# Mutating a minibinder against a bacterial restriction endonuclease subunit S

Target, bacterial restriction endonuclease subunit S (possibly a single domain): MGDIATKVTKKNSDLTIQETFTNSAERGVVSQLDYFDHDITNDDNIGNYIVVEPDDFVYNPRISVTAPVGPINRNCLLRAGVMSPLYTVFRVNATVDHSYLEHYFNTSLWHAFMNLEGNSGARSDRFSISDSTFFEMPISCPRKDEQSAIAVFLEHLDSLITLHQ

Starting minibinder: MDPLDWLRATGSDTPAADLLIEELEYELQFGDPESRRHISLSAFKRGANRALDEILFDDDDDESPEERRARYRAAKAELDELYRRLRRAQ

This is the structural model for those sequences.
Amino acid sequence: MGDIATKVTKKNSDLTIQETFTNSAERGVVSQLDYFDHDITNDDNIGNYIVVEPDDFVYNPRISVTAPVGPINRNCLLRAGVMSPLYTVFRVNATVDHSYLEHYFNTSLWHAFMNLEGNSGARSDRFSISDSTFFEMPISCPRKDEQSAIAVFLEHLDSLITLHQ
Amino acid sequence: MDPLDWLRATGSDTPAADLLIEELEYELQFGDPESRRHISLSAFKRGANRALDEILFDDDDDESPEERRARYRAAKAELDELYRRLRRAQ
Repeated sequence: MGDIATKVTKKNSDLTIQETFTNSAERGVVSQLDYFDHDITNDDNIGNYIVVEPDDFVYNPRISVTAPVGPINRNCLLRAGVMSPLYTVFRVNATVDHSYLEHYFNTSLWHAFMNLEGNSGARSDRFSISDSTFFEMPISCPRKDEQSAIAVFLEHLDSLITLHQ
Repeated sequence: MDPLDWLRATGSDTPAADLLIEELEYELQFGDPESRRHISLSAFKRGANRALDEILFDDDDDESPEERRARYRAAKAELDELYRRLRRAQ
């Protein structure tokens, strides 16, 4: 992972961004306002939140039935927002197709590494892994044109699954 | 005294203190060795803010926004008091 991505550490220190995002296991990266319908914010700390740009990826260590090691989702909102330091935000380089990596993290292919190198830690509902170890995760990354072809194929399979339900 | 034992003794039986201790245990597990020698005021603030964010960003659909706001405000008040006690002790 560390050879294709870097951790995003840019803080909202100038307070120019007021829209807070969350990473839900069921909804992905969404605006907090869309999720709660009310203005609930940590106003004292929003300057320490991480600026998440379009196409940035977000790891939420919260364990759920659908996300046994916590979900990784892509910011598809076409705008920047801010996210709590609870999340790990990362940005991929030009060798990676964003749609390919989004689909990769929707599979269980990376869970074995997480379970080998991390654990449920002090809380049973939170997965524990250091950032340095997280960025050591091996990612299967073929040539970018092959990544794009795989992403298109996986999007087609998702369409077929929806039609059969 | 072990920093987490001080927090347990000081904030015993409060839900906000429990959340703070869990966040600090998580942070200290992966932090540098100097961070493990004592709880700095900056480490306390980071742990407290993470605990408050656990309330704000909880996926529990059964809790109303008003109930969550009340839970958040109560936790913040408890953690602010614990922070003032820590500052006076140092």

The structures and binding effects described here, however plausible, are computed predictions and have not been measured.

## Y72E

The predicted interaction between the target and the Y72E variant suffers. The binder's Tyr72, in helix 5, has no steady contact with the target, yet with glutamate there the candidate cannot be placed reliably. The contacts do not explain this loss, and the starting design remains the parent sequence.

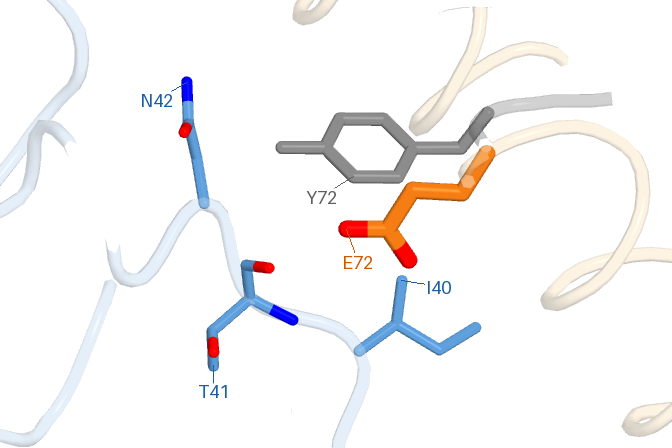
Y72E, laid onto the earlier pose near target Ile40, Thr41 and Asn42, with the old side chain gray, the new one orange and target residues blue. Dashes in these pictures mark polar contacts in a single prediction; the text counts only contacts that most of the models share.

## D18R, F30Y and E54M

With D18R, F30Y and E54M, the modelled association with the target seems to improve. In binder helix 4, Glu54 forms salt bridges with target Arg62, Arg123 and Arg126. Met54 gives these up, still rests against target Leu86, and hydrogen-bonds to Arg62 through its backbone. In helix 2, Tyr30 keeps the phenylalanine's contacts with target Ile129 and Ser130, reaches Ser128 and hydrogen-bonds to Asn119, while Arg18 just grazes Arg123.

No mutation can be credited alone, but the arginine-rich patch apparently does not require an acid at position 54. All three are carried forward.

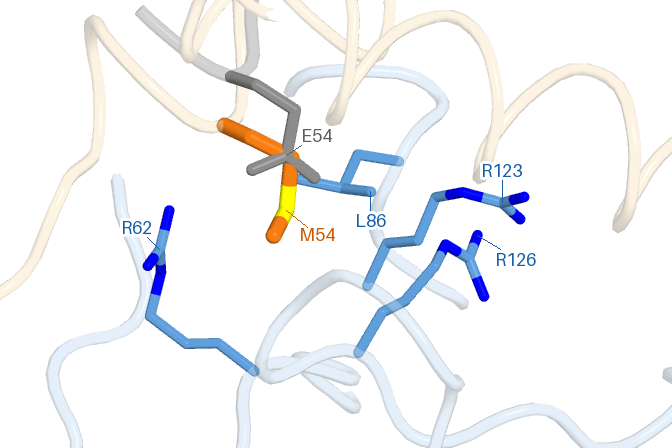
E54M beside target Arg62, Leu86, Arg123 and Arg126.

## L56F

The predicted affinity of L56F falls far below that of the parent sequence. Leu56, in binder helix 4, nestles against target Phe36 and Thr41, whereas the phenylalanine variant finds no dependable binding position. A larger, rigid ring probably does not fit where the branched aliphatic side chain does. Leucine stays.

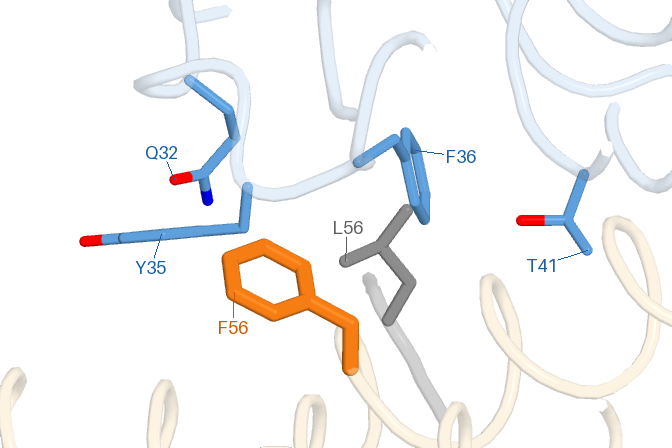
L56F among target Gln32, Tyr35, Phe36 and Thr41.

## L19S, D59T and R68Y

As far as predicted binding goes, L19S, D59T and R68Y together are severely detrimental. No trustworthy complex emerges, and the candidate is dropped. The binder's Leu19 and Arg68 only brush target Ser124 and Phe36, respectively, but its loop residue Asp59 hydrogen-bonds to target Ser24 and the backbone of Ala25. Losing that carboxylate is a plausible cause, although it is not isolated.

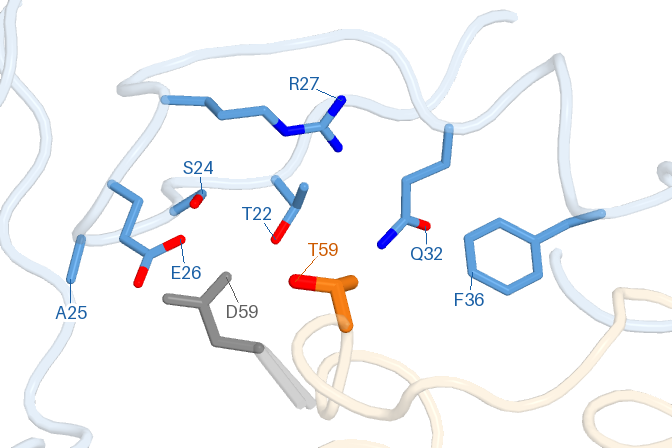
D59T beside target Ser24, Ala25, Glu26 and Arg27.

## E22S, Q29E and N49D

The computed interaction between the target and the E22S, Q29E, N49D variant benefits. Glu22, in binder helix 2, lies along the target loop from Gly121 to Ser124 and hydrogen-bonds to its backbone. The shorter Ser22 retains only a hydrogen bond to Ser124. Glu29 and Asp49 lose their predecessors' contacts with target Asn119 and Asn45, respectively.

Elsewhere, binder Phe57 gains packing against target Phe36, and binder Arg69 against Tyr35. Better seating of that end may outweigh the lost contacts. This candidate becomes the parent sequence.

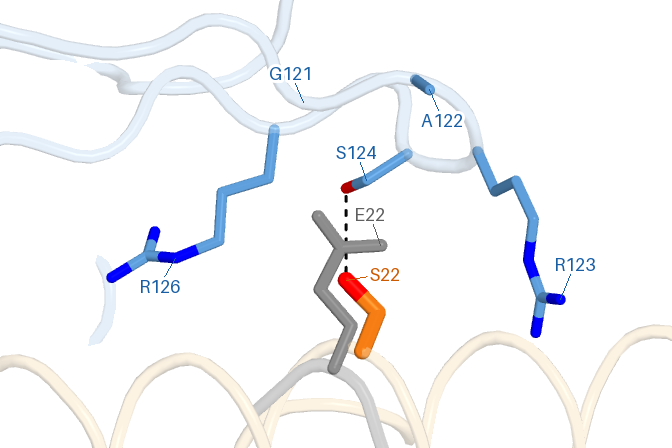
E22S along the target loop from Gly121 to Ser124, with Arg126.

## E23D, Y30T and R69K

With E23D, Y30T and R69K, the predicted association seems to hold. The binder's Asp23 preserves the salt bridge to target Arg126, and Thr30 covers the same Ser128 to Ser130 stretch as tyrosine. In helix 5, Lys69 keeps contact with target Ile40 but loses arginine's backbone hydrogen bond to Asp34, packing against Tyr35 and salt bridge to Asp37. These positions appear to have some latitude, but the parent sequence is retained.

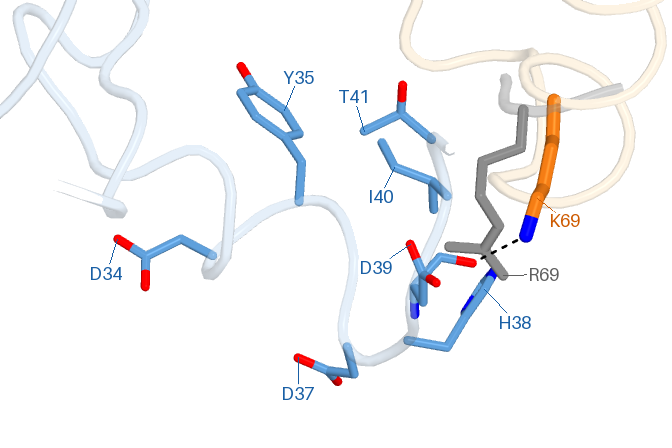
R69K near target Asp34, Tyr35, Asp37 and Ile40.

## E23Q, D53L and D61E

Predicted affinity with E23Q, D53L and D61E declines from that of the parent sequence. Asp53, in binder helix 4, hydrogen-bonds to target Tyr49 and Ser84, which a leucine side chain cannot do. The binder adopts a different pose, with Leu53 against target Thr107 and Leu109. Gln23 and Glu61 lose their predecessors' salt bridges to target Arg126 and Arg27, respectively. These polar contacts may together specify the original site, and the mutations are discarded.

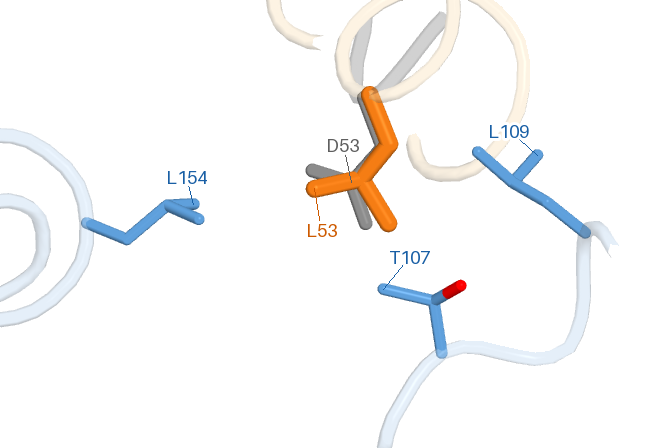
D53L near target Thr107, Leu109 and Leu154, with the old binder laid onto the new pose.

## S22E, A43S and R69A

For predicted binding to the target, S22E, A43S and R69A are collectively neutral. The binder's Glu22 rests against target Ser124 in place of serine's hydrogen bond, and position 43 has no steady contact either way. Ala69 merely skims target Phe36 and Ile40, so arginine's polar contacts look dispensable, barring compensation. Restoring Glu22 at no net cost also cautions against crediting serine for the earlier gain. The parent sequence stands.

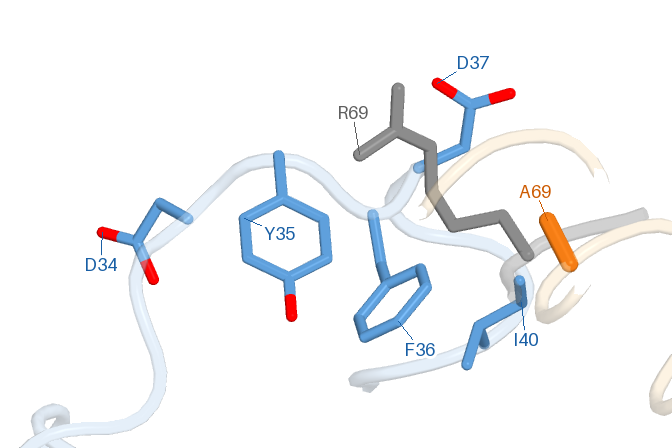
R69A near target Asp34, Tyr35, Phe36, Asp37 and Ile40.

## Y26S, D53M and P65S

The target's modelled interaction with the Y26S, D53M, P65S variant suffers, and the pose changes. In binder helix 2, Tyr26 lies against target Arg126 and Ser128 and hydrogen-bonds to the Ile129 backbone, while Ser26 makes no lasting contact. Met53 leaves target Tyr49 and Ser84 for Thr107, Leu109 and Leu154. Ser65 hydrogen-bonds to target Glu146, whereas proline sits against Asp34 and Tyr35.

A hydrophobic residue at position 53 again accompanies relocation, suggesting that aspartate helps fix the binding site. Nothing is carried forward.

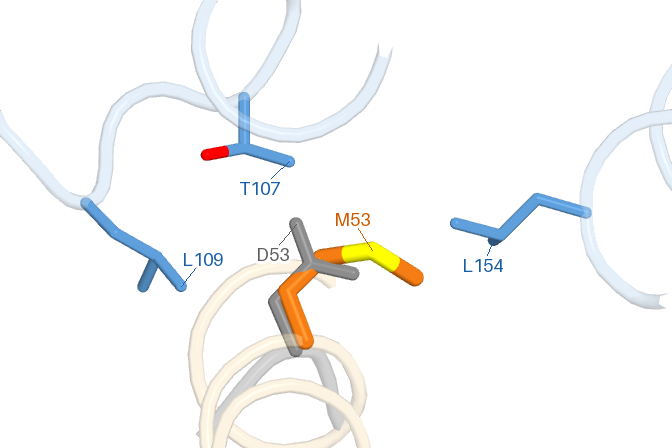
D53M near target Thr107, Leu109 and Leu154, with the old binder laid onto the new pose.

## D58S, R68Q and Y72W

With D58S, R68Q and Y72W, the computed association seems to deteriorate. The binder's loop residue Asp58 pairs with target Arg62, a salt bridge that serine cannot make. Gln68 only grazes target Tyr35, against which arginine packs, and Trp72 meets target Ile40 as tyrosine now does. The lost charge pair and looser packing may both contribute, so the parent sequence is kept.

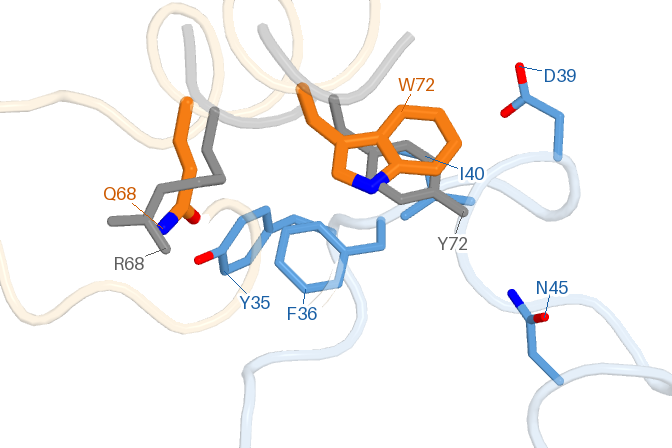
Y72W and R68Q near target Tyr35, Phe36 and Ile40.

## M54Q, F57Y and R69H

Affinity with M54Q, F57Y and R69H is predicted to fall below that of the parent sequence. The binder's Met54 now lies against target Arg62, Leu86 and Arg126, but Gln54 keeps only Leu86. Tyr57 adds a hydrogen bond to target Tyr49 while losing phenylalanine's contacts with Thr20, Gln32 and Phe36. His69 retains only target Ile40. Since an earlier candidate tolerates alanine at 69, suspicion falls more on the helix 4 mutations. None is adopted.

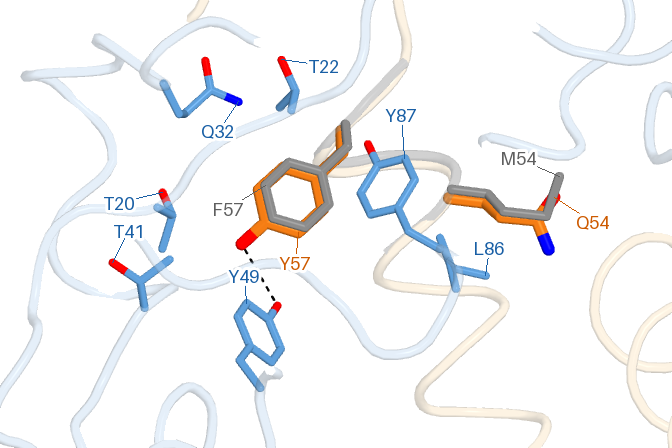
F57Y and M54Q near target Thr20, Thr22, Gln32, Tyr49 and Leu86.

## E23M, Y26W and D59N

Where predicted binding is concerned, E23M, Y26W and D59N are strongly detrimental. The candidate has no reliable pose and is set aside. On the binder, Met23 removes the charge that pairs with target Arg126, Trp26 lacks tyrosine's hydroxyl and adds bulk, and Asn59 neutralizes the side chain facing target Ser24 and Ala25. Any of these could be responsible.

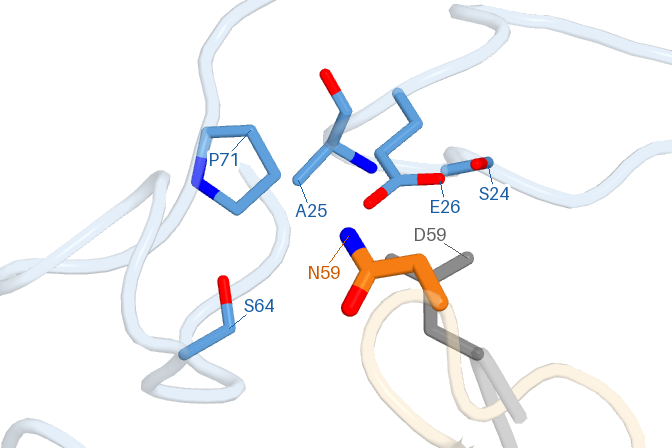
D59N beside target Ser24, Ala25 and Glu26.

## Y26Q, I55D and Y72W

The predicted interaction between the target and the Y26Q, I55D, Y72W variant is essentially unaffected. The binder's Gln26 keeps the hydrogen bond to the target's Ile129 backbone and adds others to Arg126 and Ser128, suggesting that reach and polarity can substitute for a ring. Asp55, like isoleucine, scarcely meets target Arg62. Trp72 again rests on target Ile40, making it a less likely cause of the earlier decline. The parent sequence is unchanged.

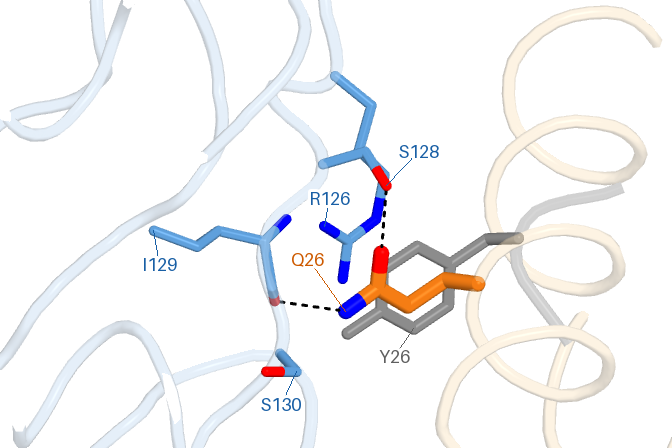
Y26Q beside target Arg126, Ser128, Ile129 and Ser130.

## S22G, Y30D and D53L

With S22G, Y30D and D53L, the modelled association seems to deteriorate sharply, leaving no credible pose. The binder's Gly22 lacks the hydroxyl that can bond to target Ser124 and may loosen helix 2. Asp30 puts a charge where uncharged residues cover target Ser128 to Ser130, and Leu53 again removes the carboxylate facing target Tyr49 and Ser84. Their effects cannot be separated, and all are discarded.

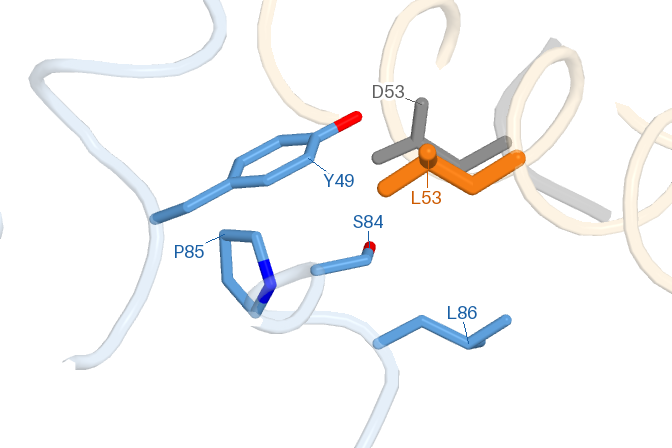
D53L, laid onto the earlier pose near target Tyr49, Ser84, Pro85 and Leu86.

## S22A, Y26A and D58E

The expected affinity with S22A, Y26A and D58E declines from that of the parent sequence. The binder's Ala22 and Ala26 lose the hydrogen bonds to target Ser124 and Ile129, respectively, and make only glancing contact with Arg126. Because Glu58 preserves the salt bridge to target Arg62, the shortened side chains of helix 2 are the likelier cause. The candidate is not kept.

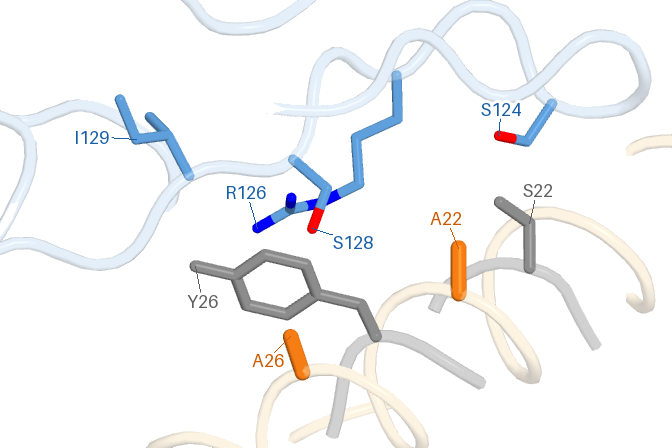
Y26A and S22A near target Ser124, Arg126, Ser128 and Ile129.

## F57S

As far as predicted binding goes, F57S is highly beneficial. Phe57, in binder helix 4, spreads across target Thr20, Thr22, Gln32, Phe36, Tyr49 and Ser84. Serine exchanges this packing for a hydrogen bond to target Asn60, and the pose shifts. Binder Leu19 now lies against target Arg62 and Asp125, and binder Ser22 hydrogen-bonds to Arg123 instead of Ser124. Binder Asp53 loses its bond to target Tyr49, and Met54 its backbone bond to Arg62.

This single mutation suggests that the ring, despite its extensive contacts, holds the binder in a less favorable position. F57S is carried forward.

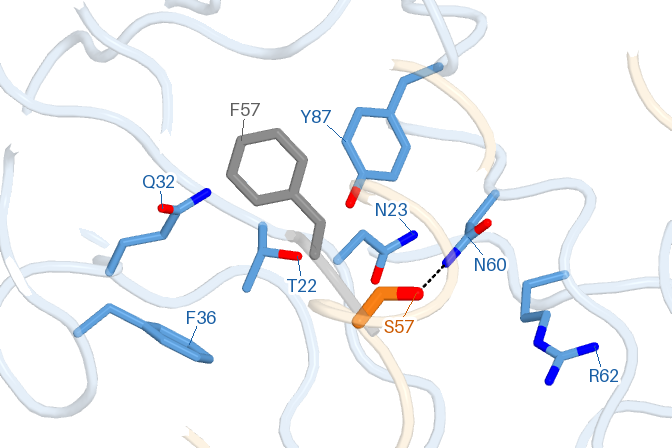
F57S among target Thr22, Gln32, Phe36, Asn60 and Arg62.

## The resulting design

The best design overall combines D18R, E22S, Q29E, F30Y, N49D, E54M and F57S. It has a confidently modelled interface and is predicted to bind far better than the starting design.

Final sequence: MDPLDWLRATGSDTPAARLLISELEYELEYGDPESRRHISLSAFKRGADRALDMILSDDDDDESPEERRARYRAAKAELDELYRRLRRAQ

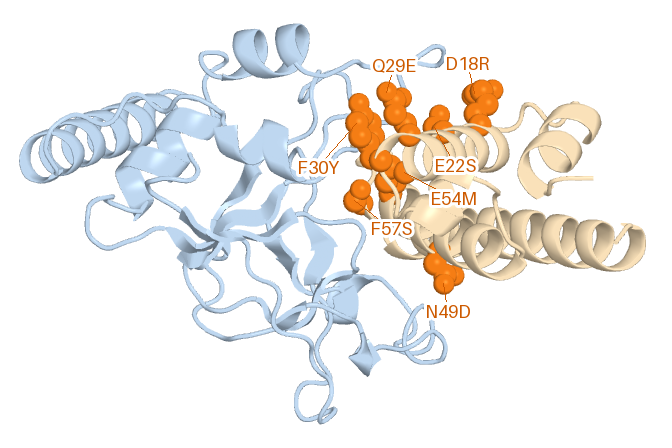
The whole final complex, with the target pale blue, the binder pale orange and side chains that differ from the start as orange spheres.

## What the target wants from a binder

The clearest evidence, from single mutations, concerns binder helix 4. The predictions favor a small polar residue at 57, able to reach target Asn60, and leucine at 56 against target Gln32 and Phe36. Phenylalanine is best avoided at both positions.

The remaining preferences rest mostly on combined mutations. The predictions favor aspartate at 53 for target Ser84, methionine at 54 against target Arg62, Leu86 and Arg126, and aspartate at 59 for the target's Ser24 to Arg27 loop. An acid at 58 pairs with Arg62, though one candidate loses that bridge without net cost. On helix 2, they favor an acid at 23 for target Arg126, a long hydrogen-bonding residue at 26 for the Ile129 backbone, and an uncharged residue at 30 over target Ser128 to Ser130. Position 69 appears forgiving, and 72 accepts tyrosine or tryptophan against target Ile40.

The predictions argue against hydrophobic replacements for Asp53, removing the charge at 23 or 59, very short side chains at 26, and glutamate at 72.